Researcher: The target is an ImmA/IrrE family metallo-endopeptidase from Leucobacter.

Target sequence: MDRLYHLAESLGVRIEYADLTWLGRDGDCNTRTRVIRLQPGMLYRLERSVLAHELAHMIRGDRRSIFGHYDAKDEARADEWAAHFLIDMSDYEAAEAKCGNKIDAIAEELDVMDDLVEAYERTLARIGDFLYVGAKLGHYEAKYEVA

Starting binder: KYINVKYSDLGKSPIVIEFISEIKSEKEFEEIKELLEKVYEKYKHLGMINNIHPYSENGKAYVFVILDPKKVKAISDKDFIDFINSILDVLKKF

The predicted pose of the binder on its target:
């Protein structure tokens, strides 16, 4: 959680807790006001997954439809961003070795929701999302962990 | 020392770079913060730096660097690499 709160601070994003039951959501993101709202009382695993997901929408600048929903591509990309942020490759490999290919067991081991493990596995198939900055960094012989 | 690059879409979203380094004490972290302020002042004219955000946790220093992707594409590779190396040099000092 501290890493997520520090990311929010670095982005100028405020985090508030509010009853979102009327909305049917655990989290909400307003990219104009730069406020994320979270449902109080979530278990840690859910709260960190929801906050990372909402931060991903904030970072991406995603827009809701007139019906108040993000489109499926934007939801998938937000989960992929959140998964990449929360899940280190070495931790994923250790969890897979321990749990096998069972998503729910891996998610419990990594302390994230199942959706983020699914999204993480999708990012493994798409190597190129980080290459532009990585190409600039790869000009020098420095040790980088590009995750 | 390690760099984690976190971004969703090239050219449309802020670039989030995370530097991670071991530290021996909070005193070293305070020195890191002071030196990173000098790095910011030296490179802020490039216009790409939205924030440099350091924090410490569990014997490690973390630095989030938030960059504007349009400005990163507009500057020379040399200027970008010099900036990154300046941050790495701060962390390597400890």
């Amino acid at each position: 959680m501290d890493r997520l709160y520090h990311l929010a601070e670095s982005l100028g994003v405020r985090i508030e807790y509010a009853d979102l039951t009327w909305l049917g959501r655990d989290g909400d993101c307003n990219t104009r006001t730069r406020v994320i709202r979270l449902q109080p009382g979530m278990l840690y695993r859910l709260e960190r997954s929801v906050l990372a997901h909402e931060l991903a929408h904030m970072i991406r600048g995603d827009r809701r439809s007139i019906f108040g929903h993000y489109d499926a591509k934007d939801e998938a990309r937000a989960d992929e961003w959140a998964a990449h942020f929360l899940i280190d490759m070495s931790d994923y490999e250790a969890a897979e070795a321990k749990c096998g290919n069972k998503i729910d067991a891996i998610a419990e081991e990594l302390d994230v929701m199942d959706d983020l493990v699914e999204a993480y596995e999708r990012t493994l198939a798409r190597i190129g999302d980080f290459l532009y900055v990585g190409a600039k960094l790869g000009h020098y012989e420095a040790k980088y962990e590009v995750a | 020392k390690y760099i984690n690059v976190k971004y969703s879409d090239l050219g449309k979203s802020p670039i989030v770079i995370e530097f991670i380094s071991e530290i021996k004490s909070e005193k070293e972290f305070e020195e890191i913060k002071e030196l990173l302020e000098k790095v910011y002042e030296k490179y802020k004219h490039l216009g790409m730096i939205n924030n440099i955000h350091p924090y410490s946790e569990n014997g490690k220093a973390y630095v989030f660097v938030i960059l504007d992707p349009k400005k990163v594409k507009a500057i020379s590779d040399k200027d970008f690499i010099d900036f990154i190396n300046s941050i790495l040099d701060v962390l390597k000092k400890f």

Modeller: Every structure and binding outcome here comes from computational prediction, not from measurement.

Researcher: Does the binder tolerate tryptophan in place of Asn4, together with tyrosine in place of Phe80, without loss of affinity?

Modeller: Yes, and predicted affinity even improves. Asn4 has no lasting contact, whereas Trp4 rests against target Lys143. Tyr80 gives up the contacts Phe80 makes with target Lys136 and Leu137. The binder shifts, and its first strand gains a backbone hydrogen bond from Val5 to target Ala142. Neither mutation can be credited alone, and both enter the parent sequence, on which variants are built.

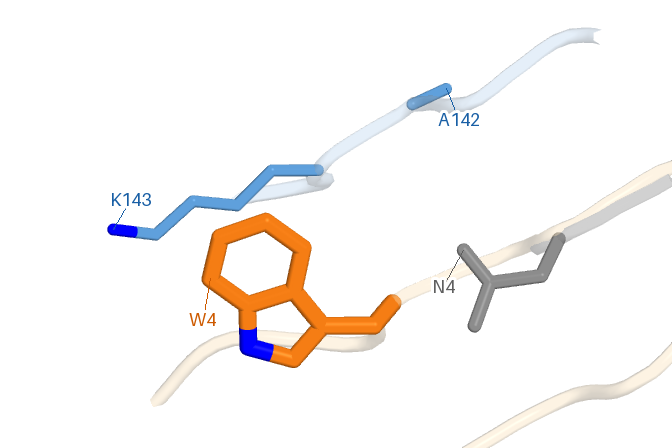
Tryptophan (orange) in place of Asn4 (gray), with target Ala142 and Lys143 in blue and the old binder laid onto the new pose. Dashes in these pictures mark polar contacts in a single prediction; some don't hold up in repeat predictions, and the text doesn't count them.

Researcher: Does the variant with phenylalanine in place of Tyr55 lose affinity?

Modeller: No, it is predicted to gain affinity. On the binder's third strand, Tyr55 lies against target His6, while Phe55 also reaches Arg3 on the same helix. Shedding the hydroxyl may let the ring settle better there. Phe55 joins the parent sequence.

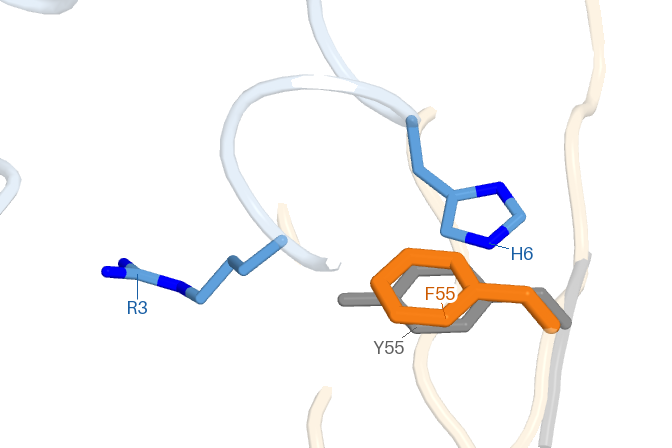
Phenylalanine in place of Tyr55, with target Arg3 and His6.

Researcher: Would the binder bind better or worse with threonine in place of Phe55?

Modeller: Far worse, by the prediction. No reliable bound arrangement emerges, so there are no new contacts to read. Threonine is probably too short to cover target Arg3 and His6 as the ring does. Phe55 stays.

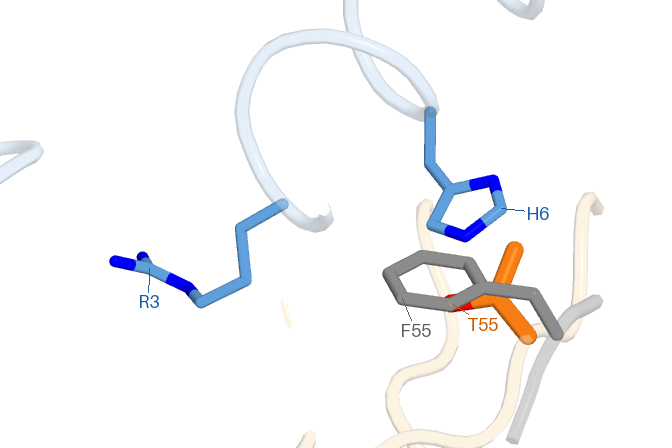
Threonine in place of Phe55, with target Arg3 and His6.

Researcher: Is tyrosine in place of Phe64 tolerated?

Modeller: No, predicted affinity falls sharply. On the binder's fourth strand, either ring contacts target His6, Leu7 and Phe85, and tyrosine adds a hydrogen bond to the backbone of target Arg3. Binder Ser8, however, loses contact with target His139. Burying a hydroxyl among these particular neighbours may cost more than the bond repays. Phe64 is kept.

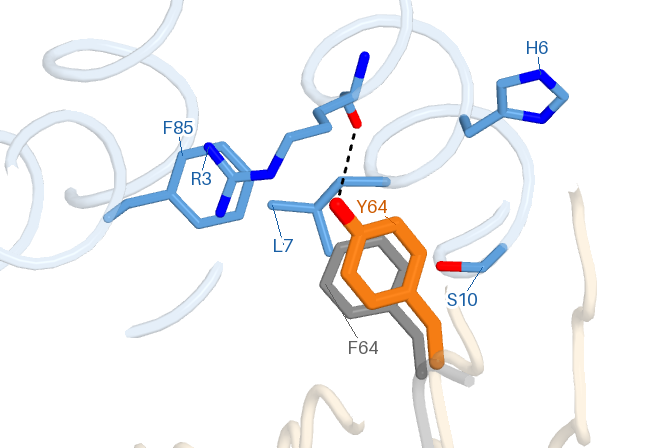
Tyrosine in place of Phe64, with target Arg3, His6, Leu7 and Phe85.

Researcher: Does valine in place of Ser8 cost affinity?

Modeller: Yes, the modelled loss is large. Ser8, on the binder's first strand, hydrogen-bonds to target Trp81 and touches His139. Valine only leans against Trp81, which suggests that a branched hydrocarbon is a poor substitute for a small polar group here. The parent sequence is unchanged.

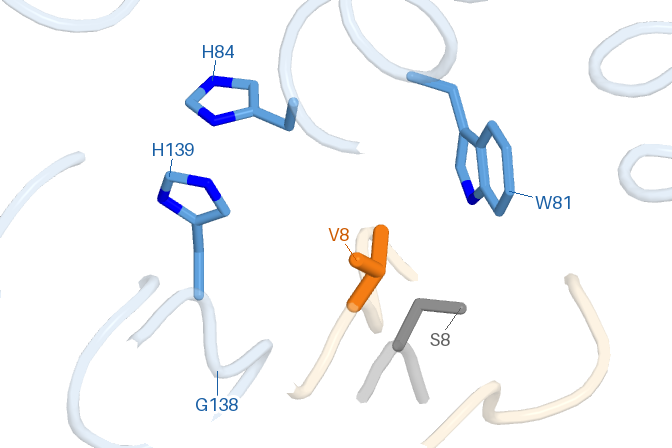
Valine in place of Ser8, with target Trp81 and His139.

Researcher: Is binding better or worse with arginine in place of Lys1 and glutamine in place of Ser8?

Modeller: Worse, the prediction says, so neither is kept. Arg1 preserves the backbone hydrogen bond and packing with target Val146. Gln8 touches target Trp81 and His139, but hydrogen-bonds to His139 instead of Trp81. Glutamine's extra length is a plausible cause, though the two mutations are not separated.

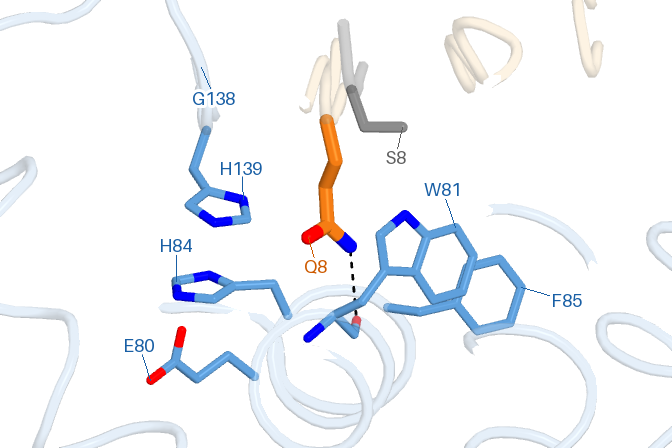
Glutamine in place of Ser8, with target Trp81, His84 and His139.

Researcher: Are aspartate in place of Lys12 and glutamate in place of Ile66 tolerated?

Modeller: No, predicted binding is far weaker, with no dependable placement of the binder. In the parent sequence, Lys12 sits in a loop without a regular partner, while Ile66, on the fourth strand, nestles against target Ser10 and Leu11. A charge beside that leucine seems the likelier problem, though Asp12 may contribute. Both are dropped.

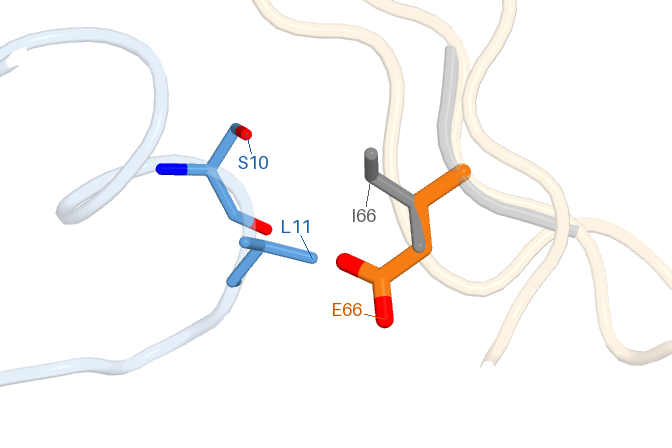
Glutamate in place of Ile66, laid onto the earlier design's pose, with target Ser10 and Leu11.

Researcher: Does the variant with leucine in place of Asn51 lose affinity?

Modeller: Yes, it is expected to lose a great deal. Asn51, on the binder's third strand, hydrogen-bonds to the backbone of target Ser10. Leucine still touches that serine but has no amide to bond with, which probably matters. The bond between binder Ser8 and target Trp81 also disappears. Asn51 remains.

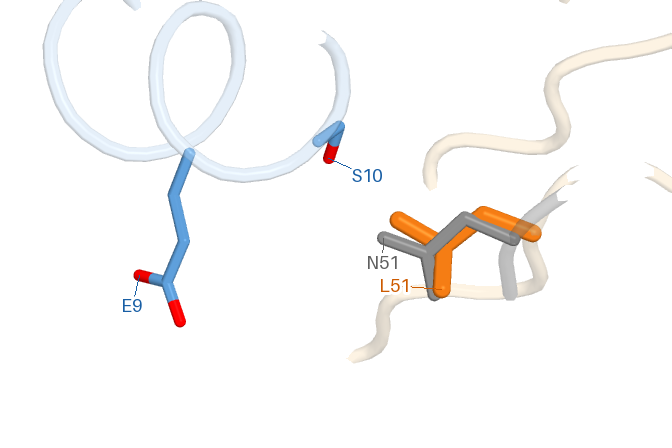
Leucine in place of Asn51, with target Glu9 and Ser10.

Researcher: Would the binder do better or worse with phenylalanine in place of Leu10?

Modeller: Better, as modelled. From the loop after the binder's first strand, Leu10 only grazes target Arg60, Leu137 and Gly138. Phe10 sits against target Ile59, Arg60, Trp81 and Gly138, and binder Tyr7 and Ser8 gain hydrogen bonds to target His139. Fuller engagement of this patch may explain the gain. Phe10 enters the parent sequence.

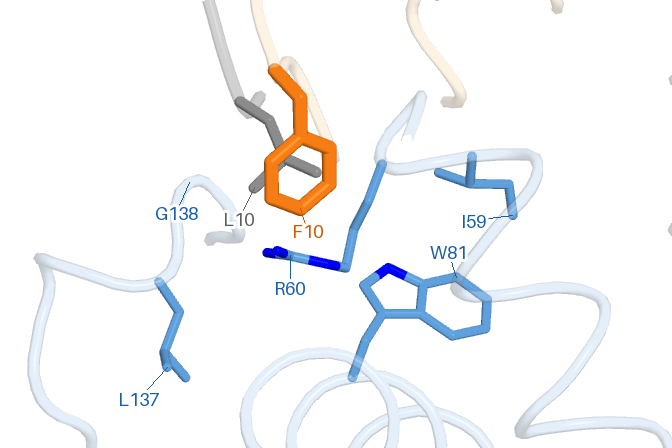
Phenylalanine in place of Leu10, with target Ile59, Arg60, Trp81 and Gly138.

Researcher: Can it take leucine in place of Val5 and tyrosine in place of Glu57 without losing affinity?

Modeller: No, computed affinity drops steeply. On the third strand, Tyr57 replaces a like-charge approach to target Asp2 with a hydrogen bond, which looks favorable. But Leu5 merely touches target Ala142, losing the backbone hydrogen bond of Val5, and the binder shifts. Disturbed strand pairing may be responsible, though either mutation could drive it. Neither is retained.

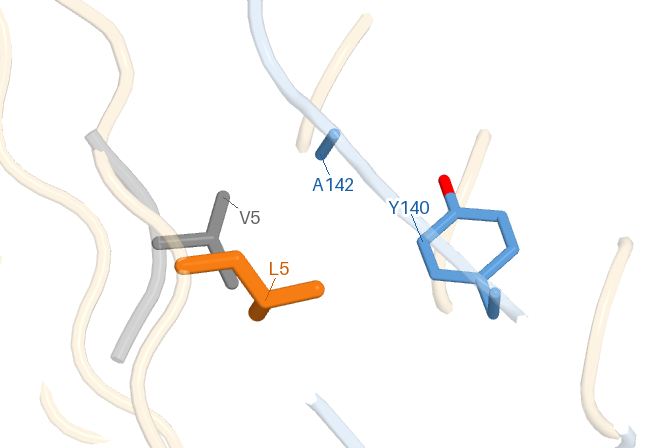
Leucine in place of Val5, with target Tyr140 and Ala142 and the old binder laid onto the new pose.

Researcher: Is affinity lost with threonine in place of Ile3 and valine in place of Phe64?

Modeller: Yes, heavily, according to the prediction. Thr3 loses the backbone bond to target Tyr144 and the packing against Val146. Phe64 covers target His6, Leu7, Ser10 and Phe85, whereas Val64 reaches only Ser10, and the binder moves. Either loss could account for the result, and the parent sequence stands.

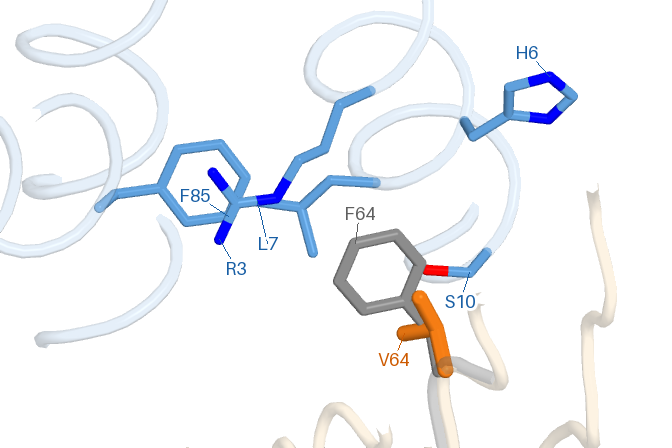
Valine in place of Phe64, with target His6, Leu7, Ser10 and Phe85.

Researcher: Would binding be better or worse with asparagine back in place of Trp4?

Modeller: Neither, it is predicted to be similar. Both side chains touch target Lys143, so the large ring appears dispensable in this background. With no clear gain, the parent sequence keeps Trp4.

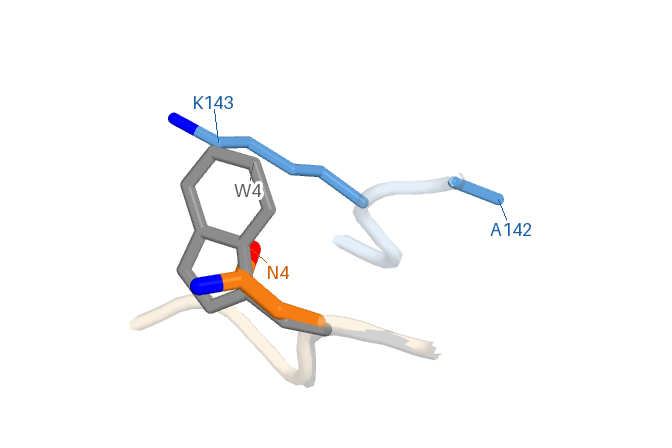
Asparagine in place of Trp4, with target Ala142 and Lys143.

Researcher: Is phenylalanine in place of Asp9 tolerated?

Modeller: No, predicted affinity declines. This binder loop position keeps its backbone hydrogen bond to target Gly138, and the ring adds packing with target Ala135 and Leu137. The contacts do not explain the loss. Asp9 stays.

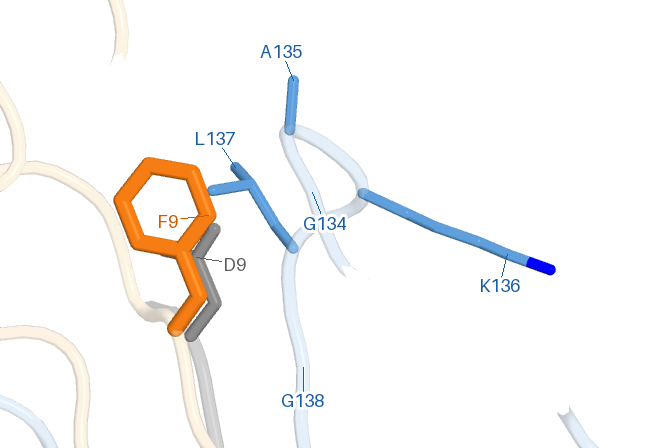
Phenylalanine in place of Asp9, with target Ala135, Leu137 and Gly138.

Researcher: Does the variant with methionine in place of Glu18 and tyrosine in place of Phe64 lose affinity?

Modeller: No, modelled affinity is roughly preserved. On the binder's second strand, Met18 trades a salt bridge with target Arg3 for contact with target Phe85. Tyr64 leaves Phe85 but stays against target His6, Leu7 and Ser10. Tyrosine's earlier penalty thus seems to depend on context: methionine may compensate, though the parent sequence has also gained Phe10 since then. Neither mutation is adopted.

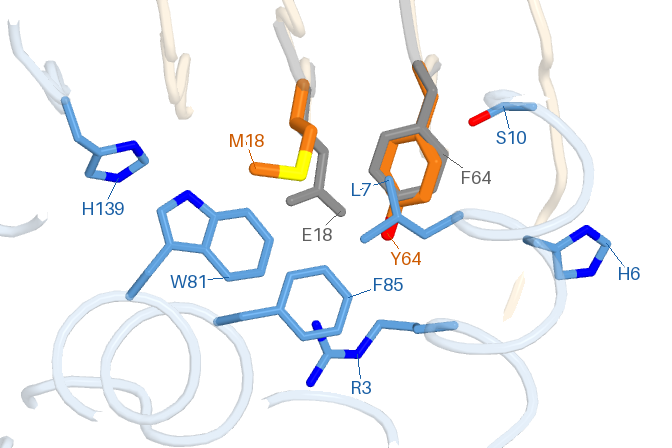
Tyrosine in place of Phe64 and methionine in place of Glu18, with target Arg3, His6, Leu7 and Phe85.

Researcher: Would it bind better or worse with alanine in place of Lys1 and glutamine in place of Ile66?

Modeller: Much worse, in the prediction. Ala1 keeps the backbone bond to target Val146 but no longer packs against it, and Gln66 only brushes target Ser10 and Leu11. A polar residue at binder position 66 again accompanies a large loss, though again with a second mutation. Both are discarded.

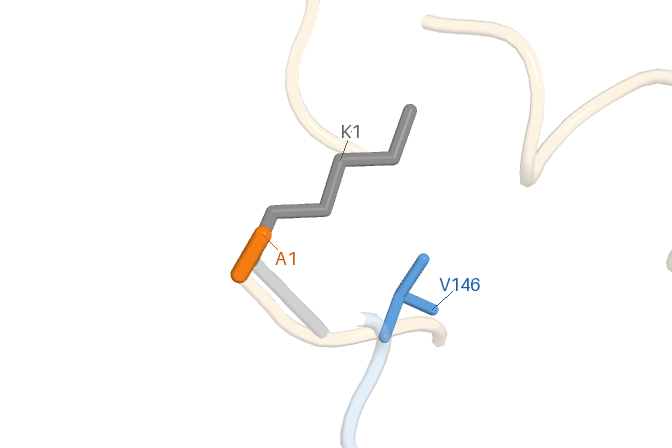
Alanine in place of Lys1, with target Val146.

Researcher: Are asparagine in place of Trp4 and aspartate in place of Phe10 tolerated together?

Modeller: Yes, and affinity is even predicted to rise. Asn4 makes only glancing contact with target Ala142 and Lys143. Asp10 exchanges the ring's broad packing for a salt bridge with target Arg60. Since Asn4 alone makes little difference to this same parent sequence, Asp10 probably supplies the gain, with charge pairing suiting this patch better than bulk. Both are carried forward.

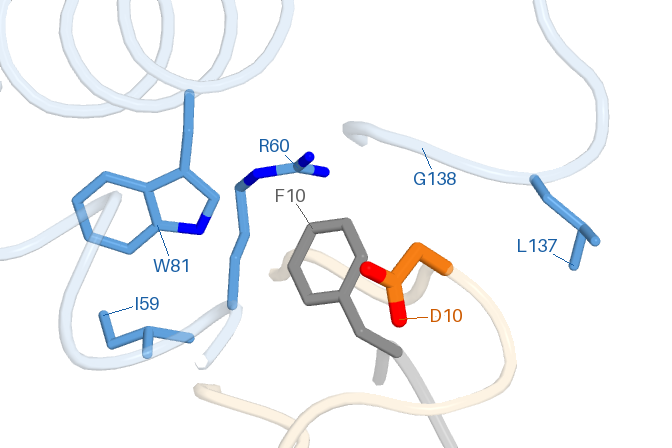
Aspartate in place of Phe10, with target Ile59, Arg60 and Trp81.

Researcher: Which design is best overall?

Modeller: That last variant, predicted to bind far better than the start, with a confidently modelled interface. It has aspartate in place of Leu10, phenylalanine in place of Tyr55 and tyrosine in place of Phe80.

Final binder: KYINVKYSDDGKSPIVIEFISEIKSEKEFEEIKELLEKVYEKYKHLGMINNIHPFSENGKAYVFVILDPKKVKAISDKDYIDFINSILDVLKKF

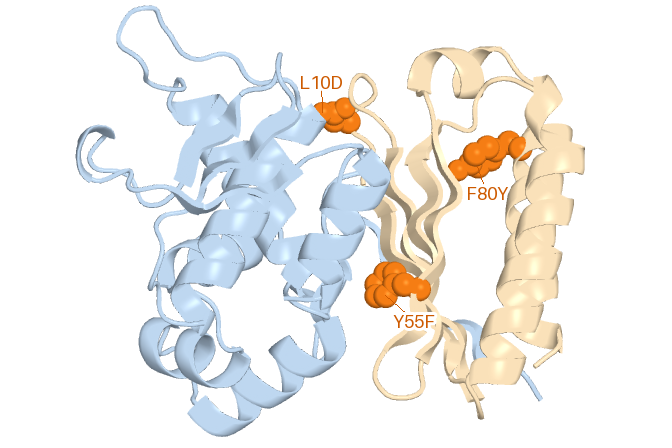
The whole final complex, with the target pale blue, the binder pale orange and side chains that differ from the start as orange spheres.

Researcher: What does this target want from a binder?

Modeller: The predictions favor backbone pairing between the binder's first strand and the target's Tyr140 to Val146 stretch, with hydrophobic Ile3 and Val5 and a small, polar Ser8 on the binder side. In the following binder loop they favor keeping Asp9 and placing aspartate at position 10, opposite target Arg60.

Against the target's first helix, they favor phenylalanines at binder positions 55 and 64, the Asn51 amide for the backbone of target Ser10, and probably a hydrophobic Ile66 beside target Leu11. Binder position 4 needs no large ring, and the contribution of Tyr80 is unresolved.

They argue against shrinking the rings at binder positions 55 and 64, enlarging Ser8, or making Asp9 or Asn51 hydrophobic. Tyrosine alone at 64 and polar side chains at 66 also look risky, although the evidence on position 66, and on shrinking 64, comes only from paired mutations.